# A nanobody against a HicB-like antitoxin

Our target was a protein from Actinomycetota containing a HicB-like antitoxin domain, and the sequence used may represent just one domain of it.

Target sequence: MSGDQEIELIFEPQAEGGYSVYAPDLPGLHTQGEDMDDAFANAEEAVALYVEGLREDGESLDLGVIVRRRIKLPA

The site combined a loop, neighboring strands and one face of a helix. Facing it was a nanobody of 126 residues.

Starting nanobody: QVQLVESGGGLVQAGGSLRLSCAASGNLRGTNLVGWYRQTPGSQRELVATIQVIYGKAAGNTNYVDSVKGRFTISGDNAKNTVYLQMSSLKPEDTAVYYCNLKKFISYDLPPDEYWGQGTQVTVSS

This is the structural model for those sequences.
Amino acid sequence: MSGDQEIELIFEPQAEGGYSVYAPDLPGLHTQGEDMDDAFANAEEAVALYVEGLREDGESLDLGVIVRRRIKLPA
Amino acid sequence: QVQLVESGGGLVQAGGSLRLSCAASGNLRGTNLVGWYRQTPGSQRELVATIQVIYGKAAGNTNYVDSVKGRFTISGDNAKNTVYLQMSSLKPEDTAVYYCNLKKFISYDLPPDEYWGQGTQVTVSS
């Protein structure tokens, strides 16, 4: 896979402030931050380490397995 | 399927230093939140510090309880699958059993698997 692919990050606001972060395409990826900028920076580092770990183990990312669709909420 | 072994505890005079080690073995794939907790008799375990460890690689994302900020440093040695707690400027109030904890994140919609070590005693004398 080329290095120009993108993945989705999900940010969940925490009651005490800040965010927890996960990525559906990277099972088990999890980090957090005190605000959006901190959480995103931590997520960038986490994704880089995760991908490096996969490559060192001789594994590849299987992106595109997750299918996403949108539906309208009923009134 | 993860085992944690703590070491490095002992008796030290106030103002002194100790380094605790937590060696991890087993399946360390994915994201793990590794941390130190401490407990005195009659109290609940208190979080001390955490570090993210991703595929065995320590990340810069660390957290500390206020009472240890500036005195304790959590770090990792990727080659040894070991997390350290460097404790400096120790106070009698830091006396406790220190436990290593690892939370292994498997899926965003499930709680992490949680593992504990058996603990190491730190005693800070006046």
């Amino acid at each position: 896979m080329s290095g120009d692919q993108e993945i989705e990050l999900i940010f969940e606001p925490q009651a005490e402030g800040g965010y927890s972060v996960y990525a559906p395409d990277l099972p088990g990826l999890h980090t957090q931050g005190e605000d959006m900028d901190d959480a995103f920076a931590n997520a960038e580092e986490a994704v880089a380490l995760y991908v490096e770990g996969l490559r060192e183990d001789g594994e590849s990312l299987d992106l595109g397995v997750i299918v996403r669709r949108r539906i309208k909420l009923p009134a | 399927q993860v085992q944690l072994v703590e070491s490095g505890g002992g008796l030290v005079q106030a103002g002194g230093s100790l380094r605790l080690s937590c060696a991890a073995s087993g399946n360390l794939r994915g994201t793990n939140l590794v941390g130190w907790y401490r407990q005195t008799p009659g109290s609940q375990r208190e979080l001390v510090a955490t570090i993210q460890v991703i595929y065995g690689k320590a990340a810069g994302n660390t957290n500390y309880v206020d009472s240890v900020k500036g005195r304790f440093t959590i770090s990792g040695d990727n080659a040894k699958n070991t997390v350290y707690l460097q404790m400096s400027s120790l106070k009698p109030e830091d006396t406790a059993v220190y436990y290593c904890n690892l939370k292994k994140f498997i899926s965003y919609d499930l709680p992490p698997d949680e593992y504990w070590g058996q603990g190491t005693q730190v005693t800070v004398s006046s």

Numbering runs sequentially along each chain, without an antibody scheme. At the outset, the nanobody's CDR1 and CDR3 loops met the target loop around Gly28 and His30, while CDR2 lay along the helix bearing Leu49 and Tyr50. Each round mutated the best design so far, which we will call the template. All structures and binding effects here were computed, and experiments would be needed to confirm them.

## The target loop and its adjoining strand

In round 1, mutating CDR2 glutamine 52 to glutamate made the modelled interaction much stronger. Glutamine had simply rested against target Thr31, whereas glutamate also hydrogen-bonded to it, plausibly because a carboxylate is a good acceptor. The nanobody's own Thr31 gained a backbone-to-backbone bond with target Gly28, although its Phe105 lost touch with that glycine. This became the template.

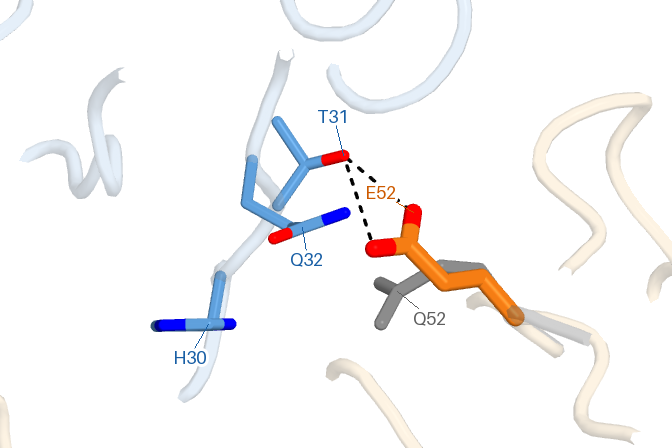
Glutamine 52 to glutamate beside target His30, Thr31 and Gln32, with the old side chain gray, the new one orange and target residues blue. In every panel, a dashed line is a polar contact in that particular model; a bond that most other predictions lack is treated as absent in the text.

Round 2 changed CDR3 isoleucine 106 to proline, and the design ranked lower. The isoleucine's backbone had hydrogen-bonded to that of target Gly28, which proline only grazed. Proline lacks an amide hydrogen and restricts the backbone, and either could explain the loss.

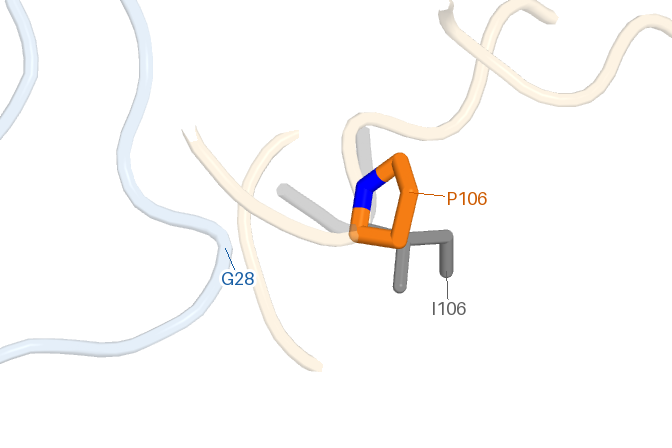
Isoleucine 106 to proline beside target Gly28.

Round 3 paired threonine 31 to tyrosine in CDR1 with tyrosine 55 to methionine in CDR2, and came out far behind in the prediction. The threonine had bonded to the target backbone at Gly28 and His30, while the original tyrosine had covered target Tyr50, Gly53, Leu54 and Asp57. No reliable binding arrangement emerged, and neither mutation could be singled out.

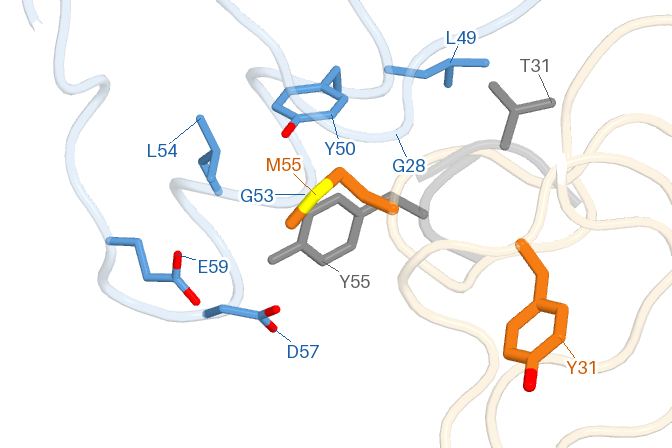
Threonine 31 to tyrosine and tyrosine 55 to methionine, with target residues including Gly28, Tyr50 and Asp57.

Round 4 tried threonine 31 to isoleucine alone, which was predicted to bind much more weakly. The new residue held no consistent contact with the target. The nanobody shifted, and although its Asn32 picked up target Gly28 and His30, its Arg29 lost a salt bridge to target Glu59. This suggested that a small hydroxyl-bearing residue suited the loop better than a bulkier one.

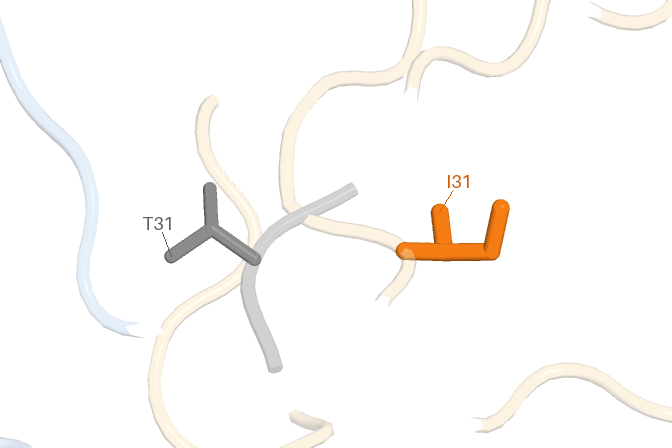
Threonine 31 to isoleucine, with the old binder overlaid on the new pose and no target residue near enough to draw.

The calculation disfavored round 5, glutamate 52 to histidine. Histidine hydrogen-bonded to target His30 and lay against Thr31 and Gln32, but gave up the bond to target Thr31. The backbone pairing of nanobody Thr31 with target Gly28 also disappeared. Broader contact apparently did not make up for those bonds.

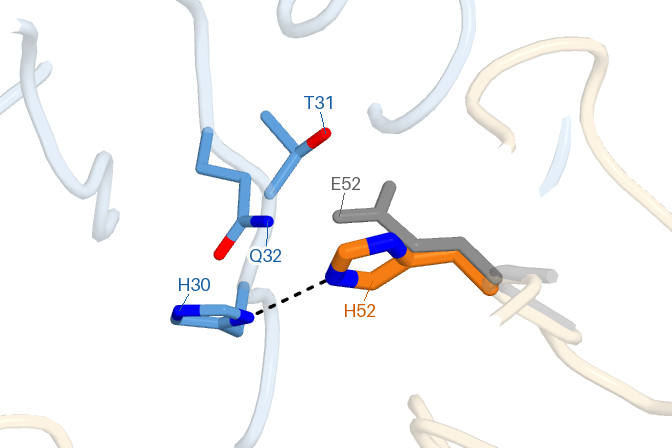
Glutamate 52 to histidine near target His30, Thr31 and Gln32.

## Between the helix and the loop

With alanine 59 to isoleucine in CDR2, round 6 ranked far lower. Alanine had only brushed target Glu45 and Leu49. Isoleucine pressed against Glu45, but the neighboring nanobody Gly60 lost its backbone bond to that residue, and contacts with target Glu52 and Gly28 were disturbed. The added bulk probably nudged CDR2 out of position.

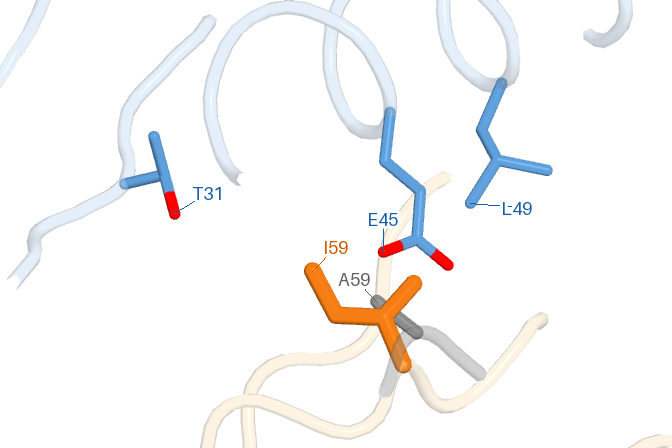
Alanine 59 to isoleucine near target Thr31, Glu45 and Leu49.

Round 7 changed CDR1 glycine 30 to arginine, and the nanobody was predicted to bind more tightly. Glycine had scarcely reached target Pro27, Gly28 and Tyr50. Arginine settled against them, its long side chain seemingly filling space between loop and helix. Nanobody Tyr55 also gained a hydrogen bond to target Glu59. The template now carried Arg30 and Glu52.

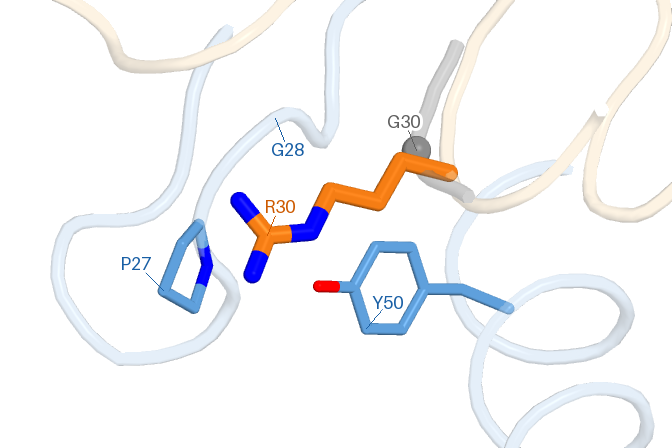
Glycine 30 to arginine beside target Pro27, Gly28 and Tyr50.

In round 8, glutamate 52 to threonine together with tyrosine 55 to phenylalanine made the modelled interaction much weaker. The shorter threonine lost the bond to target Thr31. Phenylalanine kept the helix packing but, lacking a hydroxyl, lost the bond to target Glu59. Nanobody Arg30 also left the loop for Glu59. Either mutation, or both, could have been responsible.

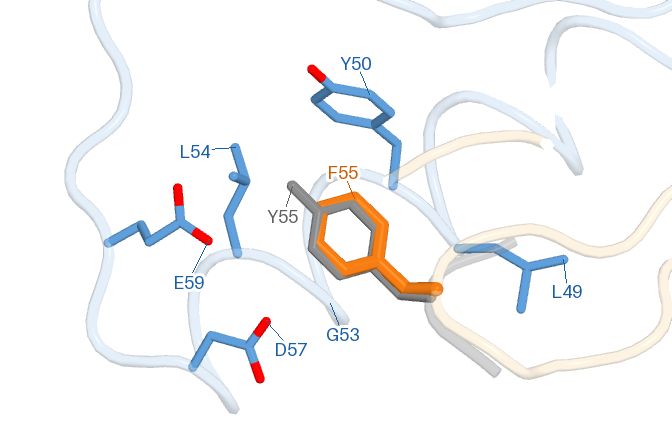
Tyrosine 55 to phenylalanine near target Tyr50, Gly53, Leu54, Asp57 and Glu59.

Round 9 combined threonine 31 to isoleucine with CDR3 tyrosine 108 to histidine, and was strongly disfavored by the calculation. Isoleucine now touched target Gly28, Leu29 and Tyr50, but made none of threonine's hydrogen bonds. Histidine preserved the contact with target Tyr22. Given round 4, isoleucine was the likelier cause.

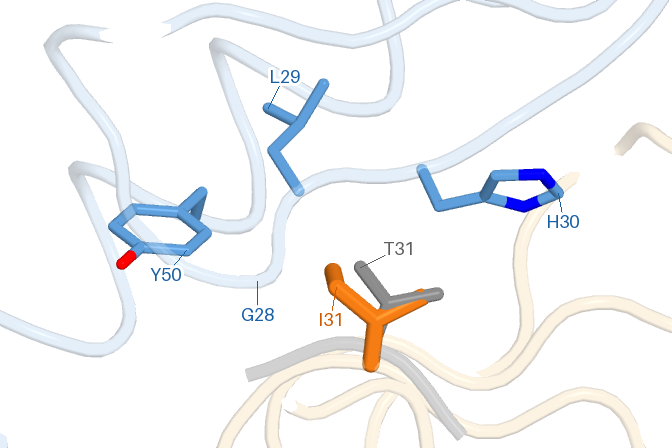
Threonine 31 to isoleucine beside target Gly28, Leu29, His30 and Tyr50.

## The helix face

Mutating CDR2 isoleucine 54 to glutamate put round 10 far behind in the prediction. Isoleucine had nestled among target Ala46, Leu49 and Tyr50, and the variant could not be placed with confidence. Burying a charge on that nonpolar patch would probably be costly, as would losing isoleucine's fit.

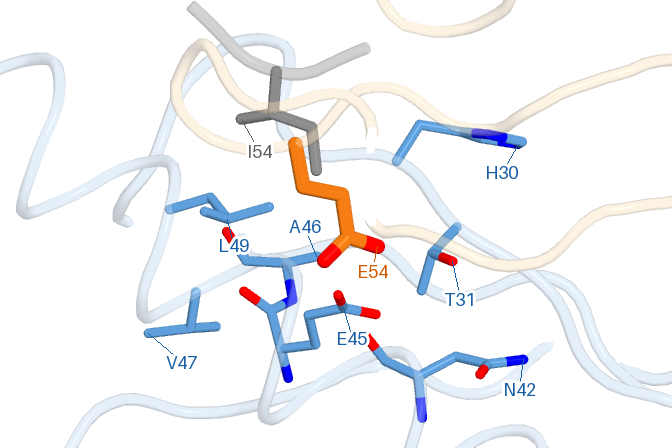
Isoleucine 54 to glutamate, overlaid on the earlier pose, near target residues including Glu45, Ala46 and Leu49.

Round 11, tyrosine 55 to alanine plus lysine 57 to histidine, ranked far lower. The tyrosine ring had covered the helix, while the lysine had run along target Leu49 and Glu52 to form a salt bridge with Glu56. Shorter side chains would plausibly surrender these contacts, but there was no trustworthy structure to show it.

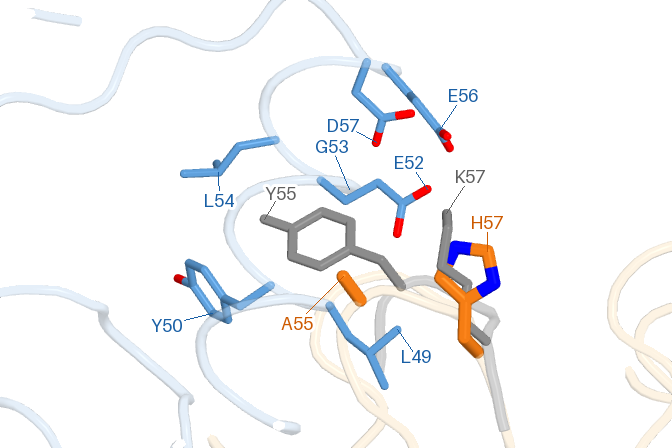
Tyrosine 55 to alanine and lysine 57 to histidine, overlaid on the earlier pose, near target Leu49, Tyr50, Gly53 and Glu56.

Round 12 changed only tyrosine 55 to arginine, and predicted binding became much weaker. Despite the acidic target residues Asp57 and Glu59 nearby, no convincing complex emerged. Target Gly53 has no side chain, so the helix there probably suited tyrosine's flat ring, with its hydroxyl within reach of the acids.

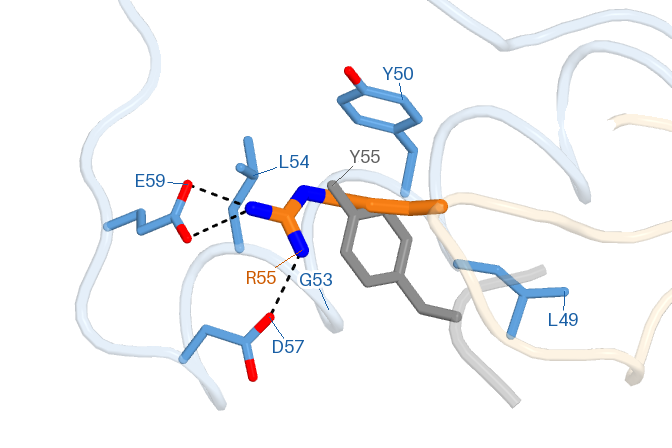
Tyrosine 55 to arginine near target Tyr50, Gly53, Asp57 and Glu59.

## The loop and its surroundings

The calculation strongly disfavored round 13, alanine 58 to glutamate in CDR2 with phenylalanine 105 to aspartate in CDR3. Alanine had skimmed target Leu49, and phenylalanine had leaned on target Gly28 and His30. The variant's placement was uncertain. Losing the ring or adding negative charge against an acidic target might each have contributed.

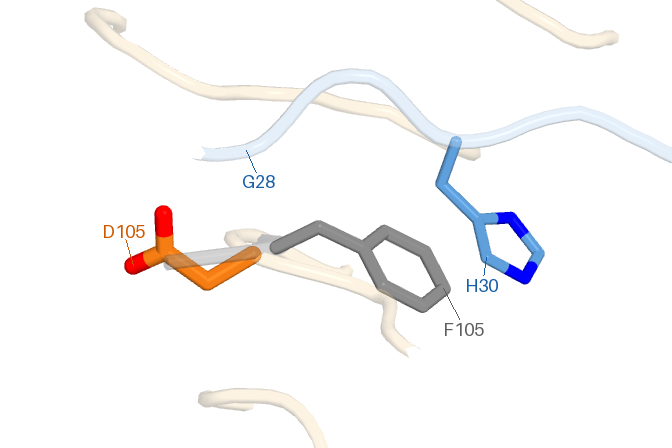
Phenylalanine 105 to aspartate, overlaid on the earlier pose, beside target Gly28 and His30.

Round 14 combined threonine 31 to serine with tyrosine 108 to histidine, and came out ahead in the prediction. Serine kept the bonds to the target backbone at Gly28 and His30 and added contact with Leu29, while histidine stayed against target Tyr22. Since round 9 differed only by having isoleucine at 31, serine was clearly preferred to isoleucine. The gain over the template, however, could not be assigned to either mutation. Both were carried forward.

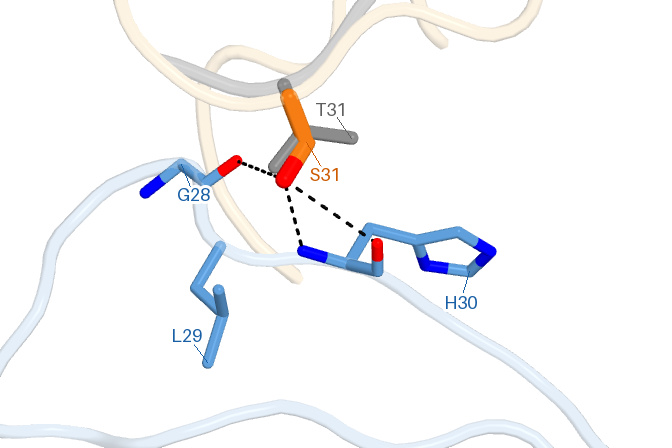
Threonine 31 to serine beside target Gly28, Leu29 and His30.

In round 15, arginine 30 to glutamine with phenylalanine 105 to valine weakened the modelled interaction. Glutamine retained target Gly28 but lost Tyr50 and Pro27, including a hydrogen bond to the proline's backbone. Valine still touched target His30. Elsewhere, nanobody Asn61 and Ile106 lost their bonds to target Thr31 and Gly28, respectively. The mutations' effects could not be separated.

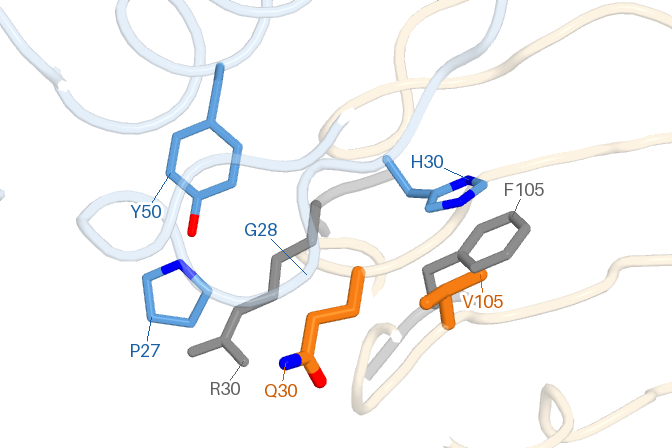
Arginine 30 to glutamine and phenylalanine 105 to valine near target Pro27, Gly28, His30 and Tyr50.

## The helix and its acidic end

Round 16 paired CDR1 arginine 29 to threonine with isoleucine 54 to leucine, and ranked far lower. Arginine had formed salt bridges with target Asp57 and Glu59, which threonine cannot do, and leucine's different branching may have fitted the nonpolar patch poorly. With no dependable model of the complex, both explanations remained open.

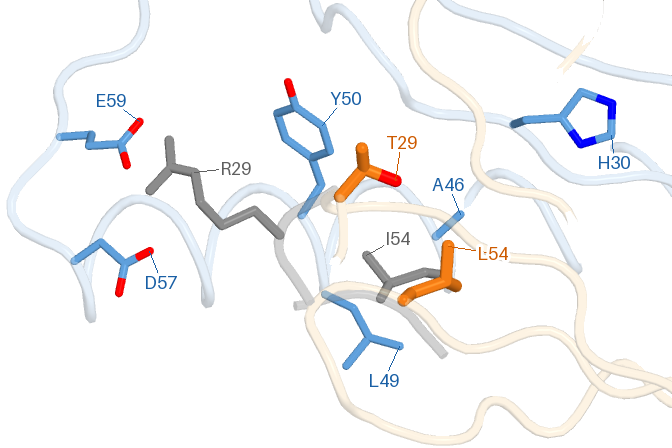
Arginine 29 to threonine and isoleucine 54 to leucine near target Ala46, Leu49, Tyr50, Asp57 and Glu59.

## The whole interface

The best design came from round 14. It carried glycine 30 to arginine, threonine 31 to serine, glutamine 52 to glutamate and tyrosine 108 to histidine. It ranked far higher than the start, with a confidently predicted interface.

Final nanobody: QVQLVESGGGLVQAGGSLRLSCAASGNLRRSNLVGWYRQTPGSQRELVATIEVIYGKAAGNTNYVDSVKGRFTISGDNAKNTVYLQMSSLKPEDTAVYYCNLKKFISHDLPPDEYWGQGTQVTVSS

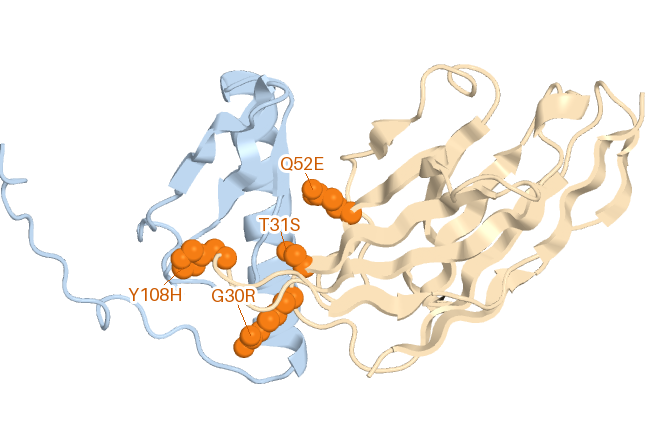
The final complex, with the target pale blue, the nanobody pale orange and the mutated side chains as orange spheres.

So what did this target want? Around its loop and strand, the predictions favored a long arginine at nanobody position 30, a small hydroxyl-bearing residue at 31, glutamate at 52 and a backbone able to hydrogen-bond at 106. Tyrosine and histidine were both accommodated at 108. Along the helix, they favored keeping nanobody Ile54, Tyr55 and the small Ala59. Nanobody Arg29, Lys57 and Phe105 also looked worth keeping, though they were changed only in pairs of mutations. The calculations argued against bulk at 31 or 59, the charged replacements tried at 54 and 55, and proline at 106.